The target is the ABC-three component systems C-terminal domain-containing protein from Leptotrichia, and the chain shown may be only one domain of it.

Target sequence: MTSNKTQQEINISKNKNSIVNVNQNNYYSENDAGIEFNEERFKEIIEMFLENKSKIIIEEDKYQNFKRDQAEKHKKNNMSLEYYEQEVLDKDIKFFSEIDAFFKNKRNSKYKTYYEIVARDLTIDFFAKKQKDKNYNIIEHIKKIKSELLKKKGKNDSIEVEKYIIIFLNYMYQECDYGIK

Starting binder, a 92-residue minibinder: DDDDDDDEGLSPAERRRRRLVRRAYRALYRGDYADARELLRELLETGPGSRSLAYVLRQIRDSAAASRDPDSPEARFYRAVMASPEFRAALD

Modelled complex:
Amino acid sequence: MTSNKTQQEINISKNKNSIVNVNQNNYYSENDAGIEFNEERFKEIIEMFLENKSKIIIEEDKYQNFKRDQAEKHKKNNMSLEYYEQEVLDKDIKFFSEIDAFFKNKRNSKYKTYYEIVARDLTIDFFAKKQKDKNYNIIEHIKKIKSELLKKKGKNDSIEVEKYIIIFLNYMYQECDYGIK
Amino acid sequence: DDDDDDDEGLSPAERRRRRLVRRAYRALYRGDYADARELLRELLETGPGSRSLAYVLRQIRDSAAASRDPDSPEARFYRAVMASPEFRAALD
């Protein structure tokens, strides 16, 4: 149990005051994410990852995440430049300023803690899989995590959920919080 | 393609800033610093206090730090950008 659960009760009240006016499903196109950034949806996605994390409890040691040269990061994680350009740069990066602002807002400090736990857990999981198969790449890991989360949910709005899952994973990778450093 | 974003509920300025973030980071990723500087100027003009400008500036700072070489193109670009008080304020 984390101390952030106590803060969650207080933050839930304040987070409802911060809800943007968009809960409307926007029209989707086949070629892009097509959604306005919805903070309440994003909080739900973070919690979905947290519920799916491994049972390895990481003590409060500060996992130091150092920014890494882009080419070096892509090489260490077997990231395809084509995937990175098409999925991160062309599609998802436009949402990253809003995600960045979300985490910088002190009312969302609970979700920043959740983010750090999730990113560490995902990195450890990816590292373990890559140890067993050196050709395993971060794209395969992203797809596997998405599939696991979607199978557990079974919701009718899975297209939007899927897009948020990918955006969140790509954000963590971009920040060097997810993946081998 | 720019109009394919689901920007319903966003002002025209916010839509433009989203496009500028994408273009600015692509320029930075490719090392096209002349283009990146012009795109930063456009971001500043549309929203000096915007989360979009702050995000791109942080990416520039992080790239300079990741280079670990004060003479790298990334480090030189960061210092050139931070010579402007307006960009310094926007990063804070």
């Amino acid at each position: 149990m984390t101390s952030n659960k106590t803060q969650q009760e207080i933050n839930i009240s304040k987070n409802k005051n911060s809800i943007v006016n968009v809960n409307q499903n926007n029209y989707y196109s086949e070629n892009d994410a097509g959604i306005e950034f919805n903070e309440e949806r994003f909080k739900e996605i973070i919690e979905m990852f947290l519920e799916n994390k491994s049972k390895i409890i990481i003590e409060e040691d500060k996992y130091q995440n150092f920014k890494r040269d882009q080419a070096e990061k892509h090489k260490k994680n077997n990231m395809s430049l084509e995937y990175y350009e098409q999925e991160v740069l062309d599609k998802d990066i436009k949402f990253f300023s809003e995600i960045d602002a979300f985490f910088k807002n002190k009312r969302n400090s609970k979700y920043k803690t959740y983010y750090e736990i999730v990113a560490r857990d995902l990195t450890i999981d990816f590292f373990a899989k890559k140890q067993k198969d050196k050709n395993y790449n971060i794209i395969e890991h992203i797809k596997k995590i998405k599939s696991e989360l979607l199978k557990k949910k079974g919701k009718n709005d899975s297209i939007e959920v899927e897009k948020y899952i990918i955006i969140f994973l790509n954000y963590m990778y971009q920040e060097c919080d997810y993946g081998i450093k | 393609d720019d109009d394919d974003d689901d920007d319903e509920g966003l002002s025209p300025a916010e839509r433009r800033r989203r496009r500028l973030v994408r273009r600015a980071y692509r320029a930075l990723y490719r090392g096209d610093y002349a283009d990146a500087r012009e795109l930063l100027r456009e971001l500043l003009e549309t929203g000096p206090g915007s989360r979009s400008l702050a995000y791109v500036l942080r990416q520039i700072r992080d790239s300079a730090a990741a280079s670990r070489d004060p003479d790298s193109p990334e480090a030189r670009f960061y210092r050139a950008v931070m010579a402007s008080p307006e960009f310094r304020a926007a990063l804070d």

Every structure and every verdict on binding below is a computed prediction, drawn from scoring modelled interfaces; none of it has been measured.

## Y25H

In our computational screen, Y25H is predicted to leave binding about unchanged, so the starting design remains the incumbent. Residue 25 sits on the binder's helix 2. The tyrosine lies against the target's L89, I93 and Q174 and hydrogen-bonds to the target's Q70 and Q174; the histidine keeps only the contact with I93. The pose moves a little, and elsewhere the binder's Y55 gains a hydrogen bond to the target's E175 and its Q59 one to Q174. These gains may offset what the smaller ring gives up.

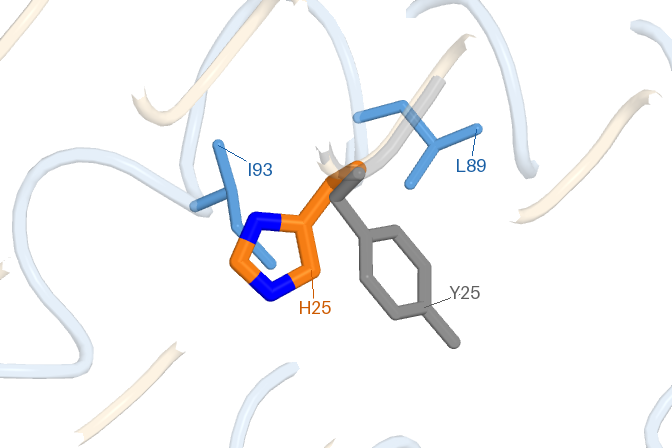
Close-up of Y25H, with the old side chain in gray, the new one in orange and the target's L89 and I93 in blue. Only one of the repeated predictions is pictured each time, with dashes for its possible hydrogen bonds; the text counts only contacts that most of the models share.

## L28T/E45A

Here L28T/E45A is predicted to raise binding, and the double variant becomes the incumbent. L28 is on helix 2 and E45 on helix 3, and neither residue touches the target before or after the change. What shifts is nearby: the binder's Y55 now reaches the target's I93 and Q59 hydrogen-bonds to Q174, while Y25 loses its hydrogen bond to Q70 and its packing against Q174, and R51 moves off S97. That mixed exchange does not explain the gain, and since the two changes arrive together, neither can claim it.

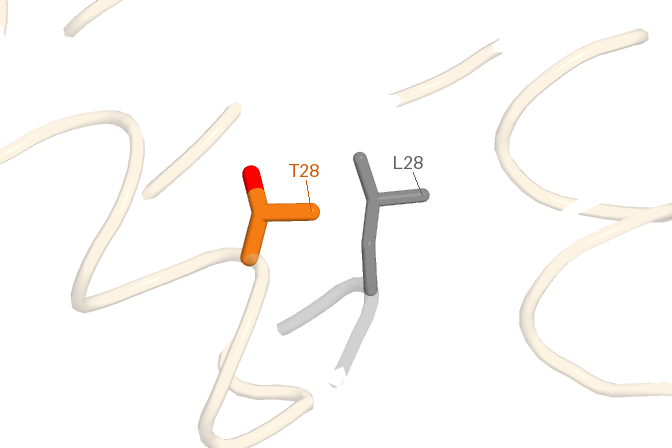
Close-up of L28T, with no target residue close enough to be drawn.

## E14M

E14M likely makes the binder, relative to the incumbent, neither tighter nor looser by prediction, and it is not carried forward. Position 14 lies on helix 2. The glutamate has no lasting contact with the target in the incumbent, and the methionine finds none either, although the pose shifts slightly. Swapping a charged side chain for a greasy one probably matters little where neither meets a partner.

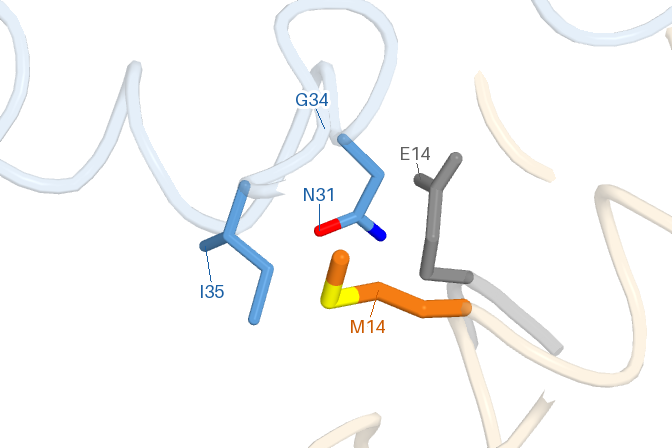
Close-up of E14M, with the target's N31, G34 and I35 drawn.

## S52D

The S52D variant is thought to leave this binder just as able to bind the target, on the model's reckoning, so the incumbent stays. On helix 4, S52 only grazes the target's S97. The aspartate does more, forming a hydrogen bond to that serine as the pose adjusts. One added polar contact does not lift the prediction, perhaps because an exposed charge already interacts well with water.

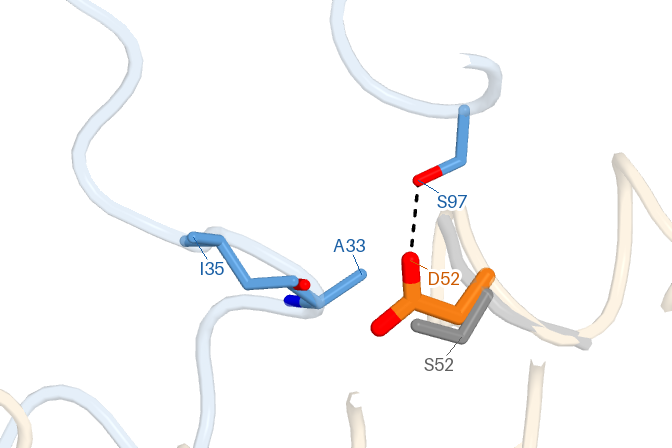
Close-up of S52D, with the target's A33, I35 and S97 drawn.

## Y29L

Our model suggests that Y29L does not appreciably affect recognition of the target, and the incumbent is kept. The tyrosine, on helix 2, rests against the target's Q70, Y84 and L89. The leucine still covers Q70 and L89 but gives up Y84. A bulky hydrophobic side chain seems to be enough here, with or without an aromatic ring.

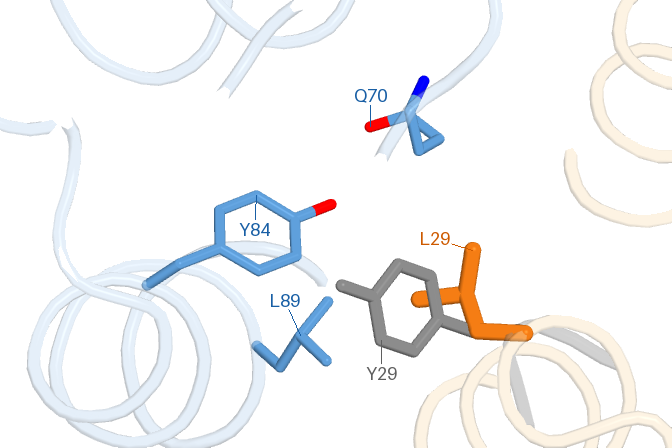
Close-up of Y29L, with the target's Q70, Y84 and L89 drawn.

## Y29A

In our computational screen, Y29A is predicted to weaken binding greatly, and it is dropped. At the same helix 2 position, alanine's single methyl group reaches none of Q70, Y84 or L89 on the target. The binder's Y25 picks up packing against Q174, which evidently does not compensate. Set beside the leucine variant, this points to side-chain size as the likely requirement: leucine still fills much of the space, and alanine leaves it empty.

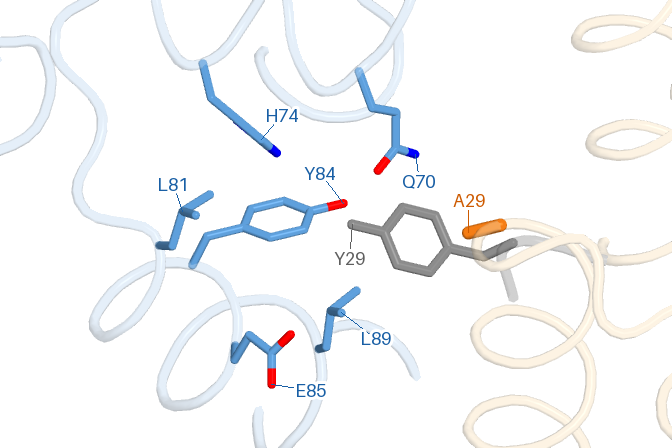
Close-up of Y29A, with the target's Q70, H74, L81, Y84, E85 and L89 drawn.

## Y25H, on the L28T/E45A background

Here Y25H is predicted to raise binding, and it joins L28T/E45A in the new incumbent. In this background Y25 touches the target's L89 and I93 and hydrogen-bonds to Q174; H25 again keeps only I93. The neighbours change more. The binder's Y29 now also meets the target's H74 and E85, and Y55 trades its contact with I93 for a hydrogen bond to E175. The benefit may come from this resettling, since the histidine itself makes fewer contacts than the tyrosine. The same change made no difference in the starting design, so its value seems to depend on its surroundings.

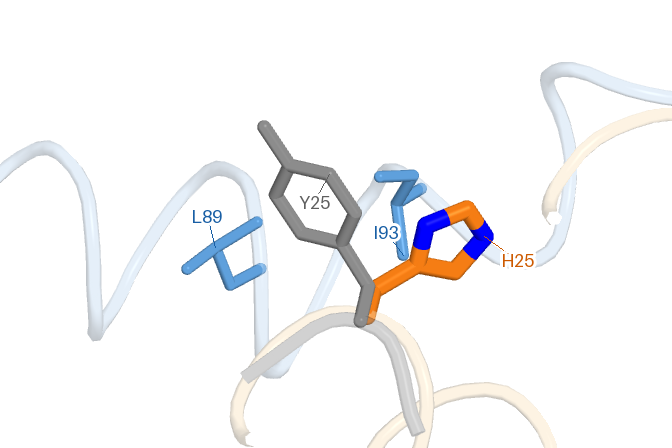
Close-up of Y25H in the later background, with the target's L89 and I93 drawn.

## A65K

A65K likely makes the binder, relative to the incumbent, neither tighter nor looser by prediction, so the incumbent stands. Residue 65 is on helix 4, and neither the alanine nor the lysine holds a lasting contact with the target. The long, positively charged side chain finds no acidic partner here, which fits the flat result.

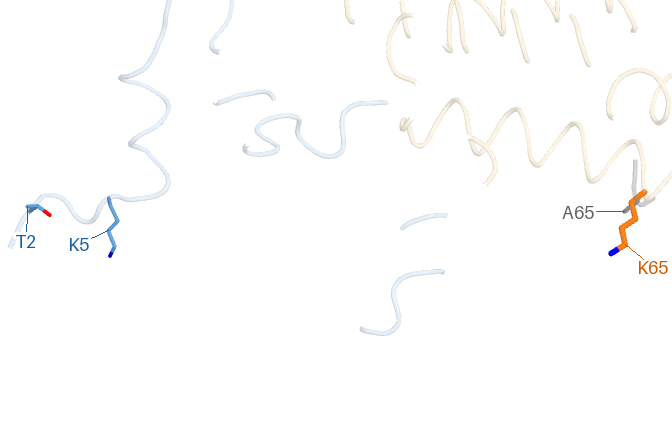
Close-up of A65K, with the target's T2 and K5 drawn.

## R51S

The R51S variant is thought to leave this binder far less able to bind the target, according to the model, and the incumbent is retained. On helix 4, R51 forms a salt bridge with the target's E98 and lies along A101. The serine, short and uncharged, merely brushes S97 and A101. The binder's R18 takes up a salt bridge with E98 in the shifted pose, but the binder also loses R30's salt bridge with E85 and Y55's hydrogen bond to E175. The likely reason for the drop is the missing charge and reach at position 51.

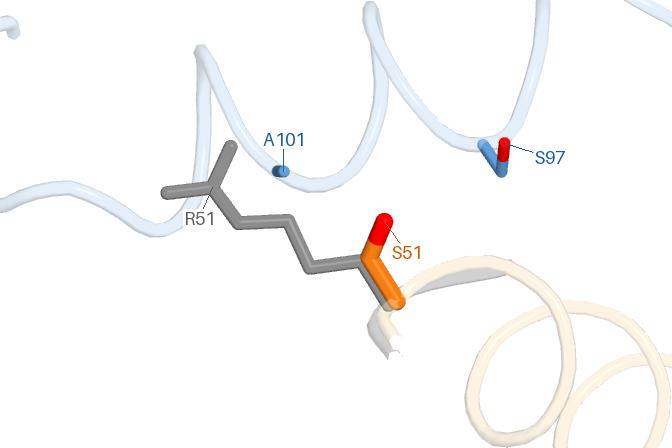
Close-up of R51S, with the target's S97 and A101 drawn.

## Y29H/R51W

Our model suggests that Y29H/R51W severely hinders recognition of the target, and the incumbent carries on. Before the change, Y29 on helix 2 covers the target's Q70, H74, Y84, E85 and L89, while R51 on helix 4 pairs with E98 and rests on A101. The variant cannot be placed reliably on the target, so its new contacts cannot be read. Tryptophan is large but has no positive charge to offer E98, which may contribute. How much of the loss belongs to the histidine remains open.

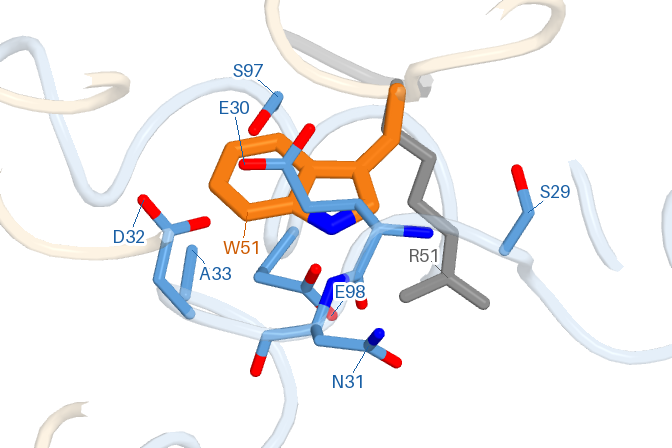
Close-up of R51W, with the target's S29, E30, N31, D32, A33, S97 and E98 drawn.

## Y55I

In our computational screen, Y55I is predicted to weaken binding greatly, and it is not kept. Y55, on helix 4, sits against the target's F96, S97 and D100 and hydrogen-bonds to E175. The isoleucine variant gives no trustworthy pose, so there are no new contacts to compare. Isoleucine is hydrophobic but has neither an aromatic ring nor a hydroxyl, and losing one or both is the probable problem.

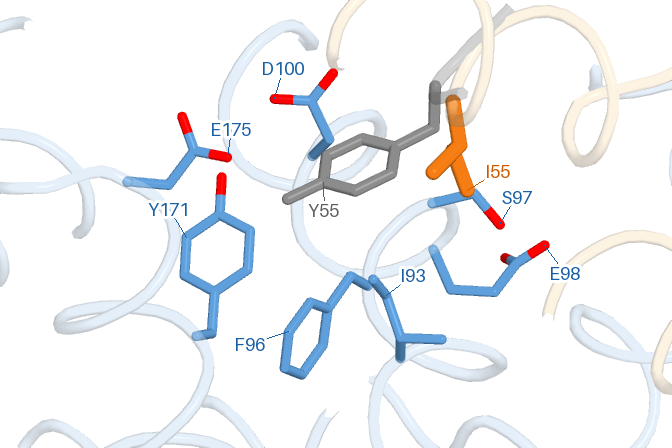
Close-up of Y55I, with the target's I93, F96, S97, E98, D100, Y171 and E175 drawn.

## E8L/Q59Y

Here E8L/Q59Y is predicted to lower binding sharply, leaving the incumbent in place. E8, in a loop near the binder's start, has no lasting target contact, and L8 only skims the target's T2. Q59, on helix 4, hydrogen-bonds to the target's Q174 and E175; Y59 loses both bonds and makes only faint contact with Q70, Y84 and Q174. Losing the glutamine's polar contacts is the more visible damage, but the two changes were not tested apart.

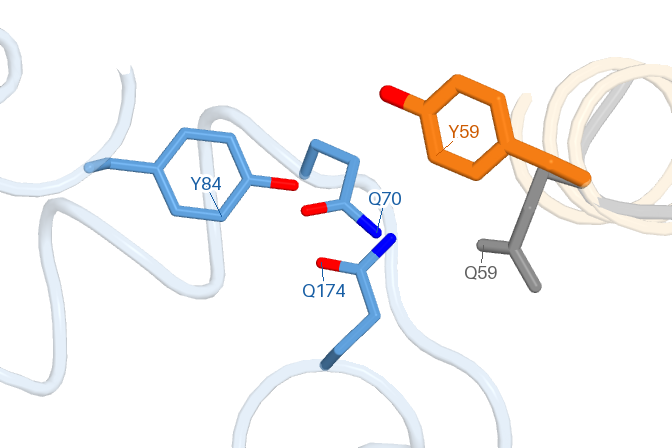
Close-up of Q59Y, with the target's Q70, Y84 and Q174 drawn.

## D92H

D92H likely makes the binder, relative to the incumbent, neither tighter nor looser by prediction, and it is set aside. Residue 92 is the last in the chain, in a loop, and has no lasting contact with the target as aspartate or as histidine. The binder's R18 gains packing against the target's I35, without visible benefit to the prediction.

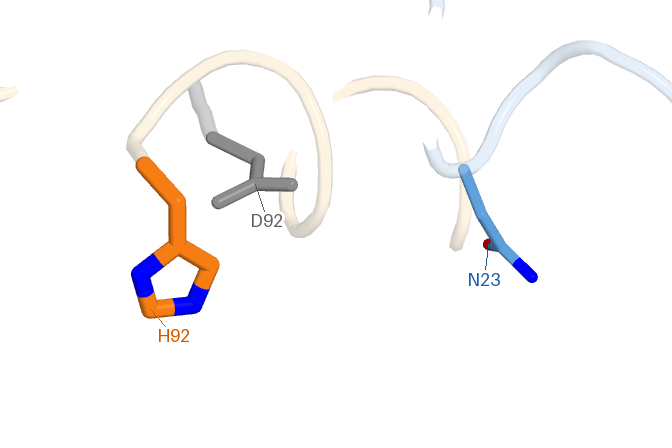
Close-up of D92H, with the target's N23 drawn.

## D62S

The D62S variant is thought to leave this binder much less able to bind the target, as modelled, so the incumbent is unchanged. On helix 4, D62 packs against the target's K67 and forms a salt bridge with it, despite sitting near the like-charged E175. The serine variant has no dependable pose. Serine is polar but uncharged, so it cannot replace the salt bridge, and that is the likeliest cause of the loss.

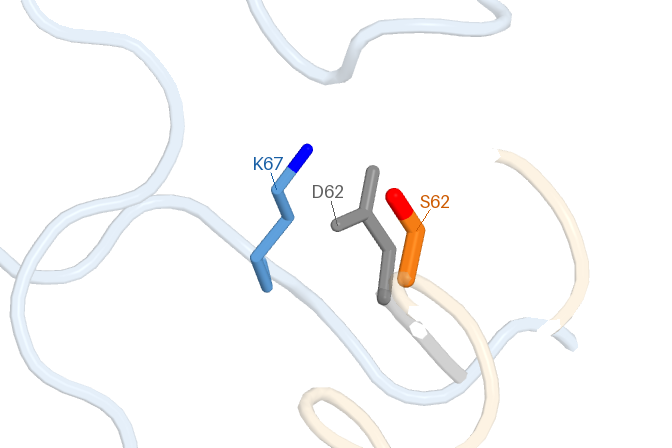
Close-up of D62S, with the target's K67 drawn.

## V56L

Our model suggests that V56L enhances recognition of the target, and it becomes part of the incumbent. Residue 56 is on helix 4 and touches no target residue as valine or as leucine. The pose shifts, though, and contacts appear elsewhere: the binder's L10 meets the target's G34, E14 meets A33, and R18 hydrogen-bonds to the backbone of A33. The slightly larger leucine may act indirectly, by changing how the binder's own helices sit together.

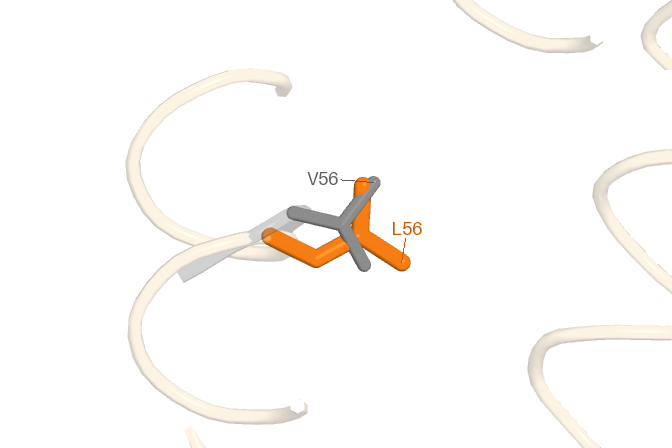
Close-up of V56L, with no target residue close enough to be drawn.

## R26E/D62E

In our computational screen, R26E/D62E is predicted to weaken binding greatly, and it goes no further. On helix 2, R26 forms salt bridges with the target's E85 and D90; E26 instead places a negative charge near D90. On helix 4, E62 still rests on K67 but no longer forms the salt bridge D62 had. The binder's R22 gains a salt bridge with D90, which is not enough. Reversed charge at 26 is a plausible culprit, though the pair cannot be separated.

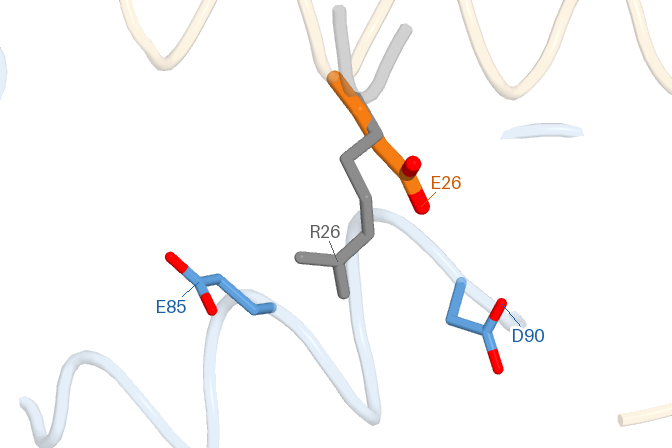
Close-up of R26E, with the target's E85 and D90 drawn.

## Y55L

Here Y55L is predicted to lower binding sharply, and the incumbent holds. The tyrosine's contacts are those seen before: F96, S97 and D100 on the target, plus the hydrogen bond to E175. Like isoleucine, leucine yields no reliable pose. Two differently shaped aliphatic side chains fail here, which suggests that hydrophobic bulk alone does not replace the tyrosine.

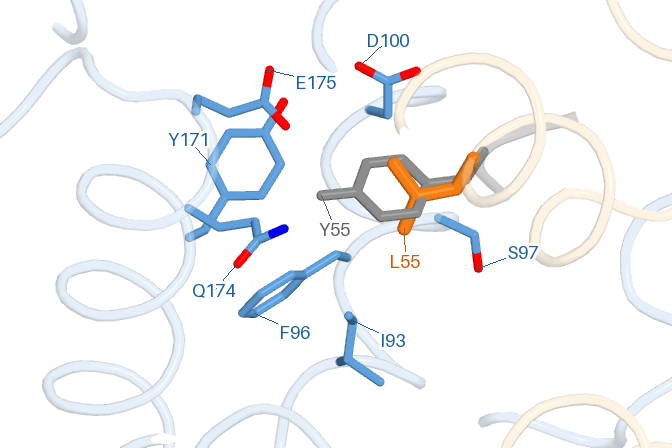
Close-up of Y55L, with the target's I93, F96, S97, D100, Y171, Q174 and E175 drawn.

## The best design

The overall best is the V56L variant, which carries L28T, E45A, Y25H and V56L together. It is predicted to bind far better than the starting design.

Final binder sequence: DDDDDDDEGLSPAERRRRRLVRRAHRATYRGDYADARELLRELLATGPGSRSLAYLLRQIRDSAAASRDPDSPEARFYRAVMASPEFRAALD

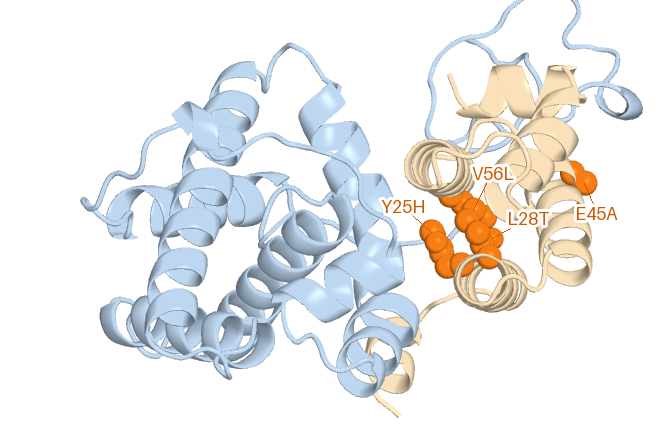
The whole final complex, with the target in pale blue, the binder in pale orange and the side chains that differ from the start as orange spheres.

## What this target wants from a binder

The predictions favor two binder helices, 2 and 4, that set positive charge against the target's acidic residues and large side chains against its hydrophobic patches. Position 55 is the strictest: keep tyrosine, since isoleucine and leucine both fail, though whether the ring or the hydroxyl matters more is untested. Position 29 needs bulk; tyrosine and leucine serve equally, and alanine does not. Position 51 calls for arginine, which in the final model bridges the target's E30 and E98; serine there is costly.

Position 62 favors aspartate, facing K67. Serine fails, and glutamate was tried only alongside R26E, so its own effect is unknown. Arginine at 26, near E85 and D90, and glutamine at 59, near Q174 and E175, also look worth keeping, but each was changed only with a partner. R17, R18 and R58 make polar or charged contacts in the final model and were never varied, so their importance is inferred from contacts alone.

Position 25 accepts tyrosine or histidine, with histidine favored once L28T/E45A is present. Those two changes, and V56L, show that residues away from the interface can matter to the prediction. Positions 14, 52, 65 and 92 tolerated the single changes tried, so they offer little leverage so far. The things to avoid are shrinking position 29, removing the charge at 51 or 62, and replacing Y55 with an aliphatic side chain; adding negative charge beside the target's E85 and D90 also looks unwise.